# Changing a nanobody against a Thermococcus MoaD family protein

The target is a MoaD family protein from Thermococcus sp. LS2.

Target sequence: MKTVHLMYAGKVSEITGKLKEDIKIDDECTVYDLLKKLTMRYTPGFKKEVFDPEKAETMPDVIILINGSIVRDFNKKLNDGDFVSILQAVSGG

Starting nanobody, numbered sequentially along the chain: QVQLQESGGGLVQPGGSLRLSCAASGSISGIIQLGWYRQPPGKQREWVATITIDGDKFYADSVKGRFAISRDNAKNTVYLQMNDLKPEDTAVYYCNAVKGPDVSWGQGTQVTVSS

Folding the sequences together gives this model.
């Protein structure tokens, strides 16, 4: 069992009703598996606005950060203690 | 433990500008994200902007094009330049820092946009 730390920003935090939560995951959990779990937990808003597990795609304005770095490969395995940010945002700067 | 102190808030006319500062001290090595949030009167705290360890910057839709986040690593300070301020931007502004599992928050600085 691993624990990951979630932080939600923008519309995502409205959908979950939370700024932050910790989630226990199994040792083989990937980014995709985590996003699918959140999609099922926060139905129907998360699927509609954040991540479609059937297409394995985020909405265009959604950014996934792991430990401060953008992640685009959802097959990547999560590590114990990873800090995952899910932002509904406009890139800038 | 990361300690954060915001400054630069105040009263400003619509269309005006303010620059907020957030000084980080304490165990600051290993911070991966710095951000700004705000709490408007009678509402929940909402996200404004984030700057990552890689220097990537992200903004809430409501502030894009008007606000700019930056940081000065030598001073351990994150800034929020706020331009073209609107009454809707009135809020207590908080900075935060993410280090490992922990999110640290400042005490907040009041921004009031009123004629």
């Amino acid at each position: 069992m691993k624990t990951v730390h979630l932080m939600y920003a923008g519309k995502v935090s409205e959908i979950t009703g939370k700024l932050k939560e910790d989630i226990k995951i199994d040792d083989e959990c990937t980014v995709y598996d985590l996003l699918k779990k959140l999609t099922m937990r926060y139905t129907p808003g998360f699927k509609k606005e954040v991540f479609d597990p059937e297409k394995a795609e985020t909405m265009p304005d959604v950014i996934i950060l792991i430990n401060g770095s953008i992640v685009r490969d959802f097959n990547k395995k999560l590590n114990d203690g990873d800090f995952v940010s899910i932002l509904q945002a406009v890139s800038g700067g | 433990q990361v300690q954060l102190q915001e400054s630069g808030g105040g009263l400003v006319q619509p269309g005006g500008s303010l620059r907020l500062s957030c000084a980080a001290s304490g165990s600051i090595s290993g911070i991966i994200q710095l951000g700004w949030y705000r709490q408007p009167p009678g509402k929940q705290r909402e996200w404004v902007a984030t700057i990552t360890i890689d220097g990537d910057k992200f903004y809430a839709d409501s502030v894009k094009g008007r606000f700019a986040i930056s940081r000065d690593n030598a001073k351990n300070t994150v800034y929020l330049q706020m331009n073209d301020l609107k009454p809707e931007d009135t809020a207590v502004y908080y900075c935060n820092a993410v280090k490992g599992p922990d999110v640290s928050w400042g005490q907040g600085t009041q921004v009031t946009v009123s004629s």

Every structure and binding outcome here is computed rather than measured.

## Round 1: Asp56→Thr

Asp56→Thr, in the nanobody's CDR2, yields a binder predicted to grip the target far less firmly than the parent, the best design so far and here the starting one. Asp56 only grazes the target's Ile70, yet with threonine no reliable pose emerges. So faint a contact does not explain the loss. The parent stays.

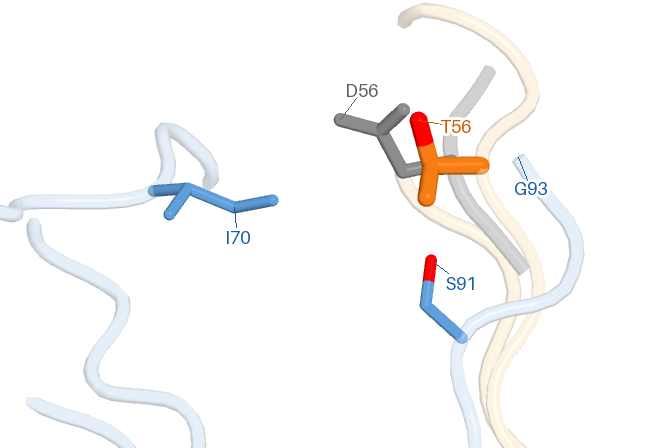
Asp56→Thr near target Ile70, Ser91 and Gly93, with the old side chain gray, the new one orange and target residues blue. These views use one predicted model apiece and draw its polar contacts as dashes; the text goes by what most predictions agree on, which may be fewer bonds.

## Round 2: Ile32→Thr and Val98→Phe

The interaction made by the Ile32→Thr, Val98→Phe variant is predicted to lose much of the parent's strength. In CDR1, Ile32 rests against target Asn67 and Phe83, while the smaller, more polar threonine keeps only Asn67. In CDR3, Phe98 retains valine's contact with Phe83 and adds target Met7, but the binder's Ile53 leaves target Gly68. Lost nonpolar cover on Phe83 may matter, though either change could be responsible.

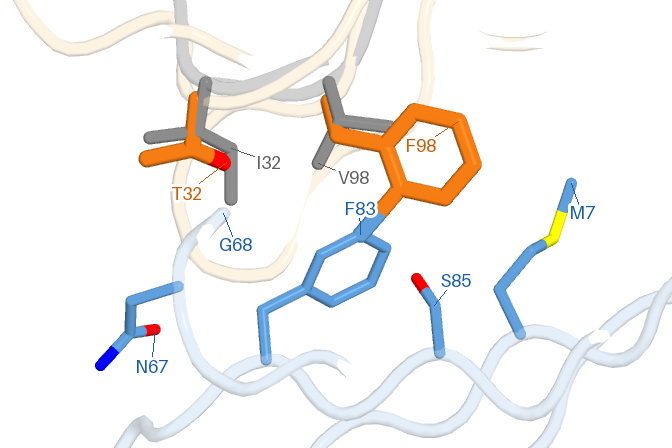
Ile32→Thr and Val98→Phe with target Met7, Asn67, Gly68, Phe83 and Ser85.

## Round 3: Ile32→Trp and Asp56→Gly

The Ile32→Trp, Asp56→Gly variant probably binds much worse than the parent, by prediction. Tryptophan still meets target Asn67 and Phe83, while Gly56 makes no lasting contact. Elsewhere, the binder's Phe58 loses target Leu65 and Ala89, and its Val103 loses target Met7. A bulky indole or a more flexible CDR2 could each disturb that packing.

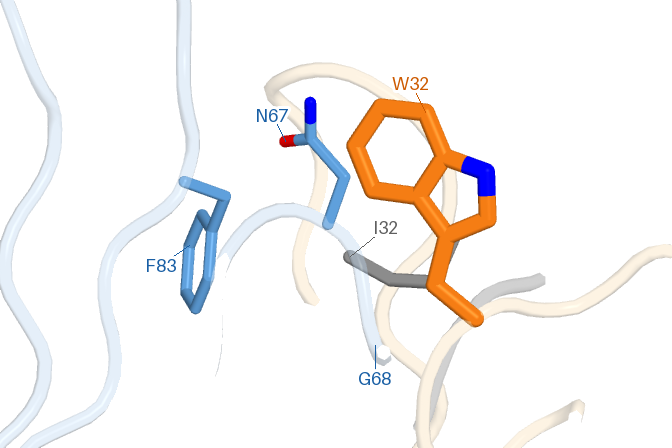
Ile32→Trp beside target Asn67, Gly68 and Phe83.

## Round 4: Phe58→Tyr and Gly100→Leu

With Phe58→Tyr and Gly100→Leu in place, the binder is predicted to fall far short of the parent. Phe58, in CDR2, normally nestles among target Ile63, Leu65, Ile70, Leu87, Ala89 and Ser91. The variant docks differently: Tyr58 lies against target Lys20, and CDR3 position 100, formerly just brushing target Phe83, meets Leu87, Gln88 and Ala89. The largely nonpolar patch may not accept a hydroxyl, although the leucine could also drive the move.

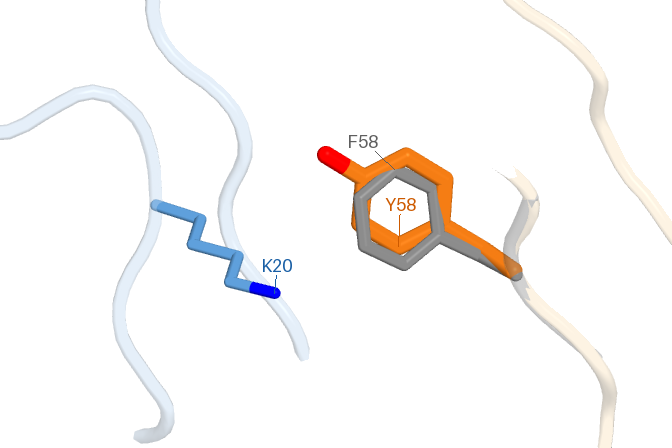
Phe58→Tyr near target Lys20, with the old binder laid onto the new pose.

## Round 5: Phe58→Val and Val98→Trp

For the Phe58→Val, Val98→Trp variant, predicted binding is far weaker than the parent's. No dependable pose is found. Valine is probably too short to fill the patch that Phe58 occupies, and tryptophan may crowd target Phe83, where Val98 sat. The two effects cannot be separated.

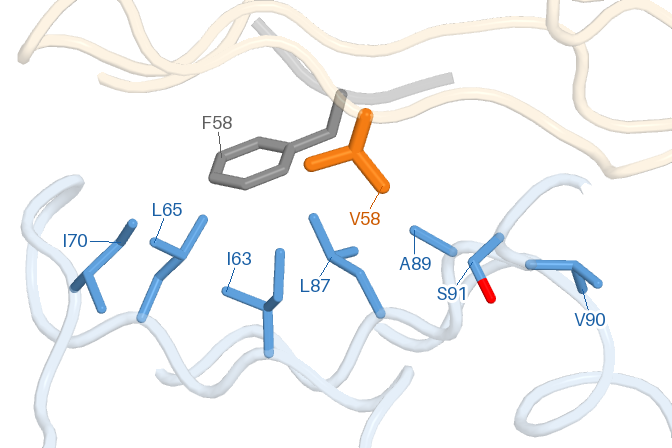
Phe58→Val with target Ile63, Leu65, Ile70, Leu87, Ala89, Val90 and Ser91.

## Round 6: Ile32→His

Ile32→His gives a binder expected to hold the target much less firmly than the parent does. Histidine keeps target Asn67 but loses Phe83, as threonine did. The binder's Phe58 also slips off target Leu65, and its Val103 off Met7. This lone change suggests that a polar ring is a poor partner for the target's Phe83.

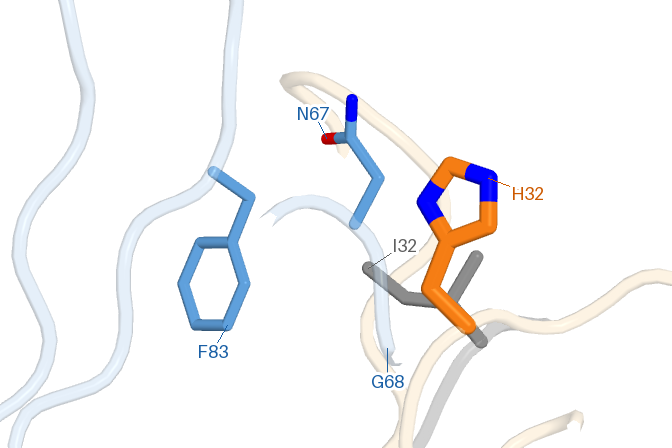
Ile32→His beside target Asn67, Gly68 and Phe83.

## Round 7: Phe58→Met and Tyr59→Trp

The modelled interaction of the Phe58→Met, Tyr59→Trp variant loses a great deal of strength against the parent. Its placement on the target is uncertain. In the parent, Tyr59 of CDR2 forms a backbone hydrogen bond with target Val90 and leans on Gly92. Tryptophan might disturb that pairing, while flexible methionine may be a poor substitute for the flat ring of Phe58.

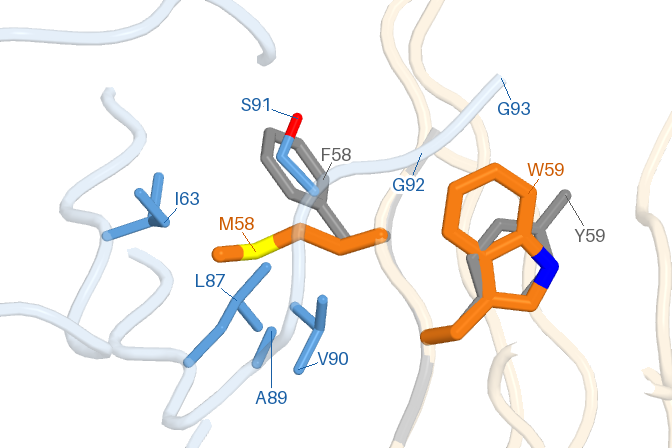
Phe58→Met and Tyr59→Trp, laid onto the parent's pose, with target Ile63, Leu87 and Ala89 through Gly93.

## Round 8: Thr52→Tyr

The Thr52→Tyr variant is predicted to bind far worse than the parent. Thr52, in CDR2, sits against target Leu65, and with tyrosine there no convincing complex forms. A plausible reading is that this site is shaped for a small side chain and cannot house an aromatic ring.

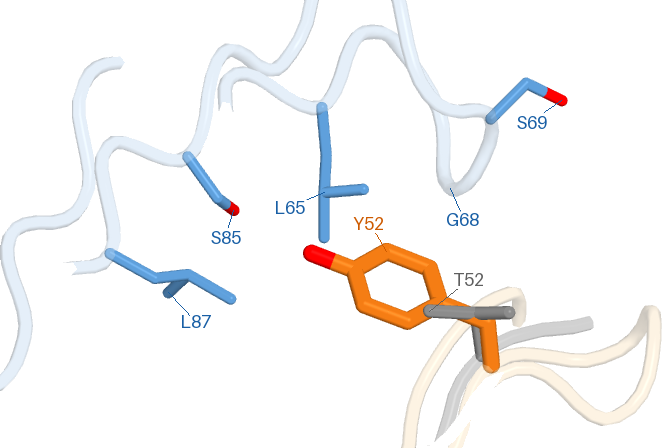
Thr52→Tyr, laid onto the parent's pose, with target Leu65, Gly68, Ser69, Ser85 and Leu87.

## Round 9: Val98→Pro and Pro101→Arg

Carrying Val98→Pro and Pro101→Arg, the binder underperforms the parent by a wide predicted margin. Both CDR3 positions keep their target partners, Phe83 for 98 and His5 for 101. However, the binder's Gln33 trades target Gly68 for Phe83, its Ile53 also loses Gly68, and its framework Tyr37 loses Met7. Proline restricts the backbone, so removing one and adding another may reshape the loop and unsettle distant contacts.

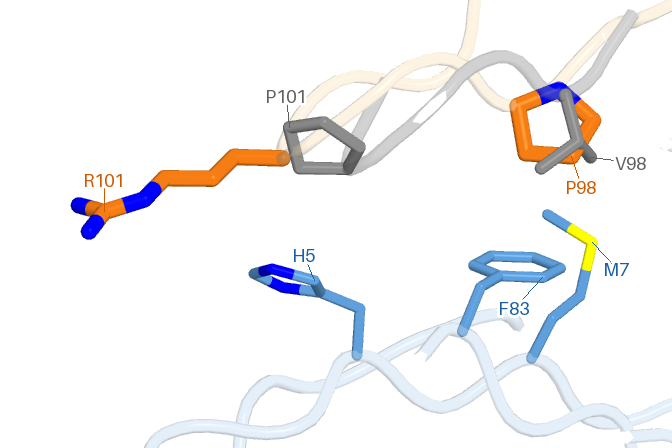
Val98→Pro and Pro101→Arg with target His5, Met7 and Phe83.

## Round 10: Asp56→Ser

The computed binding of the Asp56→Ser variant is weaker than the parent's, though the drop is less severe than with threonine. Serine gives up the faint touch on target Ile70, and the binder's nearby Asp54 loses its hydrogen bond to target Ser69. Asp56 may therefore act indirectly, by helping the CDR2 turn hold its shape.

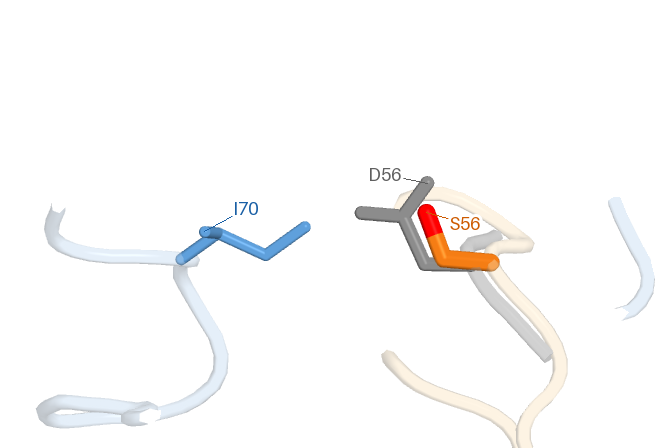
Asp56→Ser near target Ile70.

## Round 11: Ile32→Pro and Asp54→Ile

Together, Ile32→Pro and Asp54→Ile yield a binder with a far looser predicted grip than the parent's. No trustworthy pose remains. Isoleucine cannot make the side-chain hydrogen bond that Asp54 offers target Ser69, and proline may bend CDR1 away from target Asn67 and Phe83. Either might be enough.

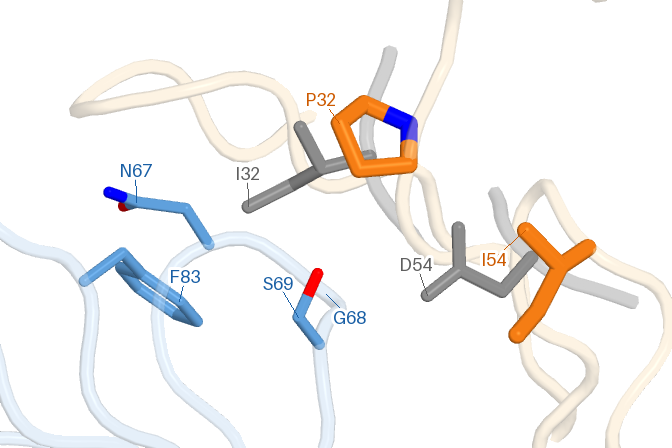
Ile32→Pro and Asp54→Ile with target Asn67, Gly68, Ser69 and Phe83.

## Round 12: Lys99→Arg and Pro101→Phe

The interaction of the Lys99→Arg, Pro101→Phe variant is computed to be much weaker than the parent's. Neither lysine nor arginine at CDR3 position 99 makes steady contact. The pose shifts, with Phe101 lying on target Asp61 and Ala89 instead of proline's partner His5, and the binder's Tyr37 leaving target Met7. The exposed ring may favor another nonpolar surface, though its effect is not isolated.

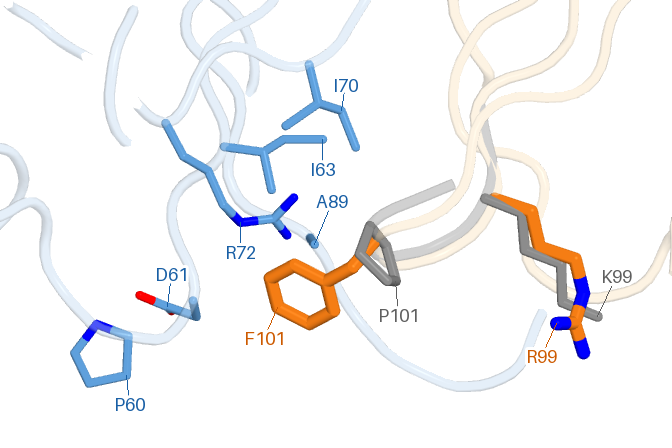
Lys99→Arg and Pro101→Phe with target Pro60, Asp61, Ile63, Ile70, Arg72 and Ala89, the old binder laid onto the new pose.

## Round 13: Thr52→Ile

The Thr52→Ile variant probably binds far worse than the parent, going by the prediction. Isoleucine looks like a natural partner for target Leu65, which threonine touches, yet no reliable pose results. Even modest extra bulk may be too much here, or threonine's hydroxyl may help organize CDR2.

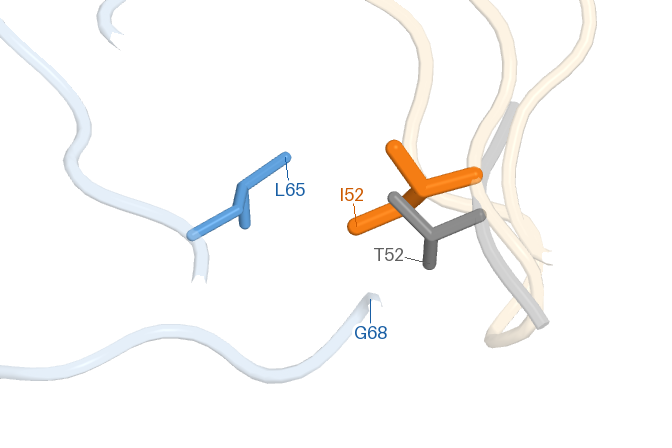
Thr52→Ile beside target Leu65 and Gly68.

## Round 14: Ile53→Val and Gly100→His

With Ile53→Val and Gly100→His in place, the binder is predicted to outperform the parent. The shorter Val53 in CDR2 only skims target Gly68, while His100 reaches target Gly81, where glycine had no side chain to offer. The binder's Asp61 gains a hydrogen bond to target Gln88, and its Val98 gains Met7.

Some packing is lost: binder Tyr37 on target Met7, Thr52 on Leu65, and Pro101 on His5. The interface seems to settle a little differently, and neither change can take sole credit. Both are carried forward in the new parent.

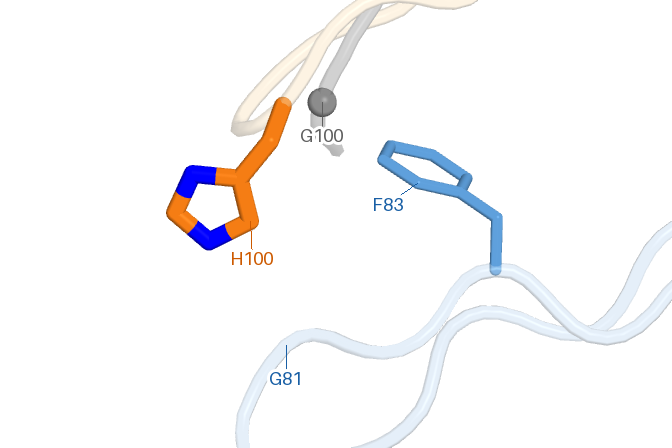
Gly100→His with target Gly81 and Phe83.

## Round 15: Asp56→Trp and Val98→Tyr

For the Asp56→Trp, Val98→Tyr variant, expected binding is far below that of the new parent. Trp56 packs against target Ile70, and Tyr98 keeps valine's contacts with target Met7 and Phe83. The binder's His100 gains a hydrogen bond to the backbone of target Gly81, while its Asp61 loses the one to Gln88. These contacts hardly explain so large a drop, although it agrees with earlier variants altered at 56 or 98.

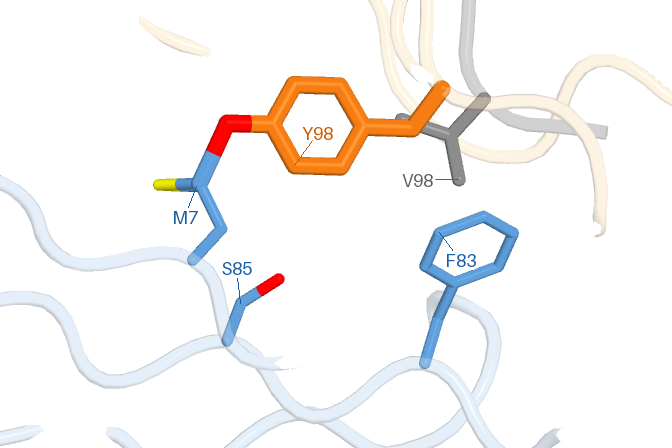
Val98→Tyr with target Met7, Phe83 and Ser85.

## Round 16: Gln33→Asn and His100→Leu

Gln33→Asn with His100→Leu produces a binder predicted to grip far less firmly than the parent. It has no well-defined pose. Gln33, in CDR1, lies against target Gly68 and hydrogen-bonds to Ser85, a partner that asparagine, one carbon shorter, may not reach. Leucine also replaces the ring that rested on target Gly81, so the cause remains open.

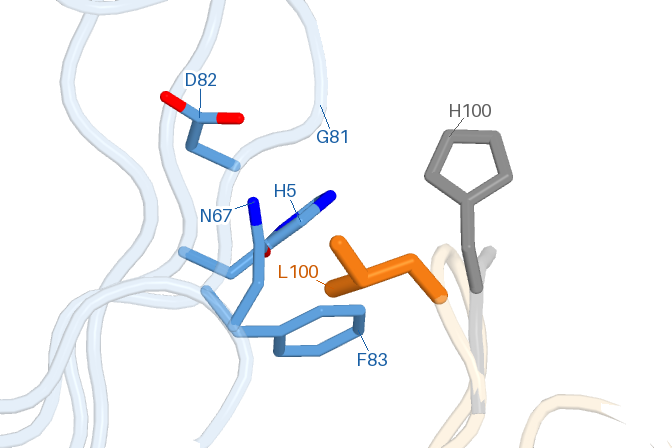
His100→Leu, laid onto the parent's pose, with target His5, Asn67, Gly81, Asp82 and Phe83.

## Round 17: Thr52→Pro

The interaction made by the Thr52→Pro variant is predicted to lose considerable strength against the parent. In this parent, Thr52 touches target Gly68, and proline does too. The binder's framework Trp47 gains target Leu87, but its Gln33 loses Gly68. Since small proline fails alongside tyrosine and isoleucine, size alone is an unlikely explanation. Threonine's particular shape and hydrogen bonding may both support the loop.

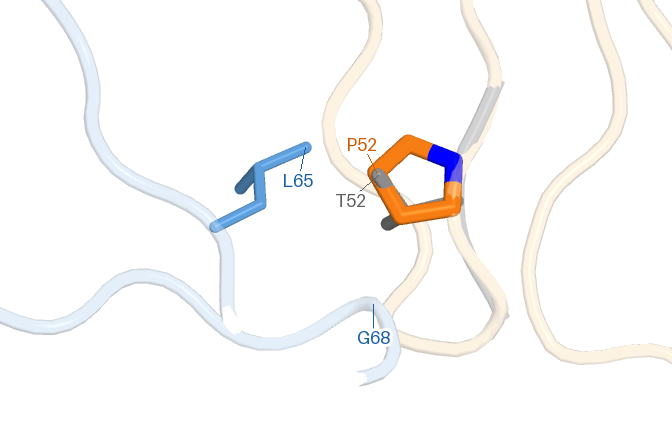
Thr52→Pro beside target Leu65 and Gly68.

## Round 18: Ile32→Phe

The Ile32→Phe variant is predicted to bind better than the parent. Phenylalanine keeps target Asn67 and Phe83, and its neighbors close in: binder Gln33 and Thr52 now pack against target Leu65, and Val53 against Gly68. A flat, nonpolar ring plausibly suits Phe83 better than polar histidine or threonine, without tryptophan's bulk, though those were tried on an earlier parent. This variant becomes the parent.

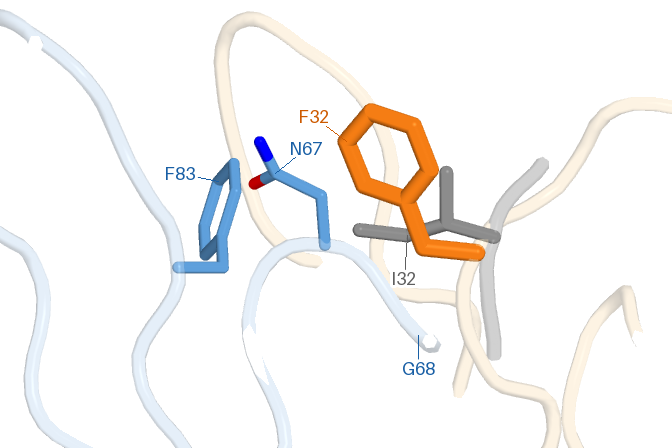
Ile32→Phe beside target Asn67, Gly68 and Phe83.

## Round 19: Val53→Lys and Tyr59→Arg

With Val53→Lys and Tyr59→Arg in place, the binder outperforms the parent in predicted binding. Lys53 keeps the packing on target Gly68 and adds a hydrogen bond to Ser69. Tyr59 only grazes target Ala89 in this parent, whereas Arg59 restores the backbone hydrogen bond with Val90 and rests on Gly93. The binder's Gln33 also gains a hydrogen bond to the backbone of target Gly68.

Long side chains with polar tips can pack while leaving their charge in water, which may suit these edges of the interface. Their separate contributions are unknown, and both changes are kept.

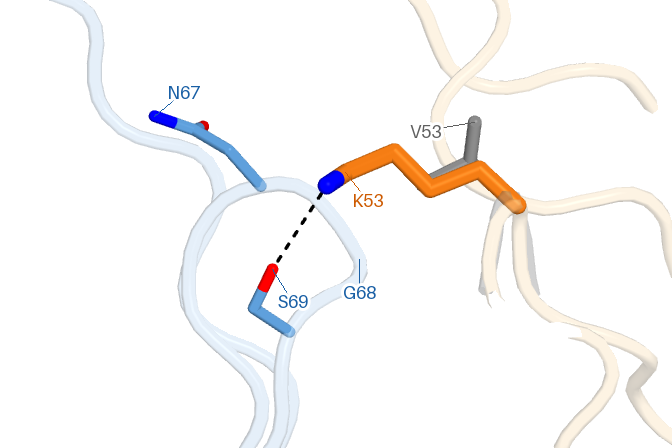
Val53→Lys with target Asn67, Gly68 and Ser69.

## The resulting design

The best design overall comes from round 19. It differs from the start by Ile32→Phe, Ile53→Lys, Tyr59→Arg and Gly100→His, and is predicted to bind far better, with a confidently modelled interface.

Final sequence: QVQLQESGGGLVQPGGSLRLSCAASGSISGIFQLGWYRQPPGKQREWVATITKDGDKFRADSVKGRFAISRDNAKNTVYLQMNDLKPEDTAVYYCNAVKHPDVSWGQGTQVTVSS

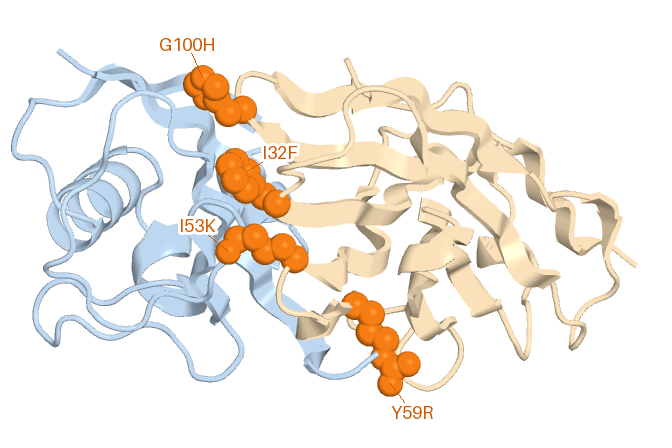
The whole final complex, with the target pale blue, the binder pale orange and side chains that differ from the start as orange spheres.

## What this target wants from a binder

The predictions favor a nonpolar core. The binder's Phe58 covers target Ile63, Leu65, Ile70, Leu87, Ala89 and Ser91, with framework Trp47 alongside on Ala9, Leu87 and Ala89. A second cluster surrounds target Phe83, which suits phenylalanine at binder position 32 and compact valines at 98 and 103, both also touching Met7.

Around that core, they favor hydrogen bonds. Binder Gln33 reaches target Ser85 and Gly68, and Lys53 reaches Ser69. Binder Lys57, Arg59 and Ile69 pair through their backbones with target Gly92, Val90 and Gly93, respectively. His100 arrived in a favorable pair but makes no clear contact in the final model, so its role is uncertain.

The predictions argue against replacing the binder's Thr52 or Asp56, even though Asp56 hardly meets the target, and against a polar residue at 32. Replacing Phe58, putting an aromatic ring at 98 and removing Pro101 also look unfavorable, with the caveat that each was tried only alongside another change.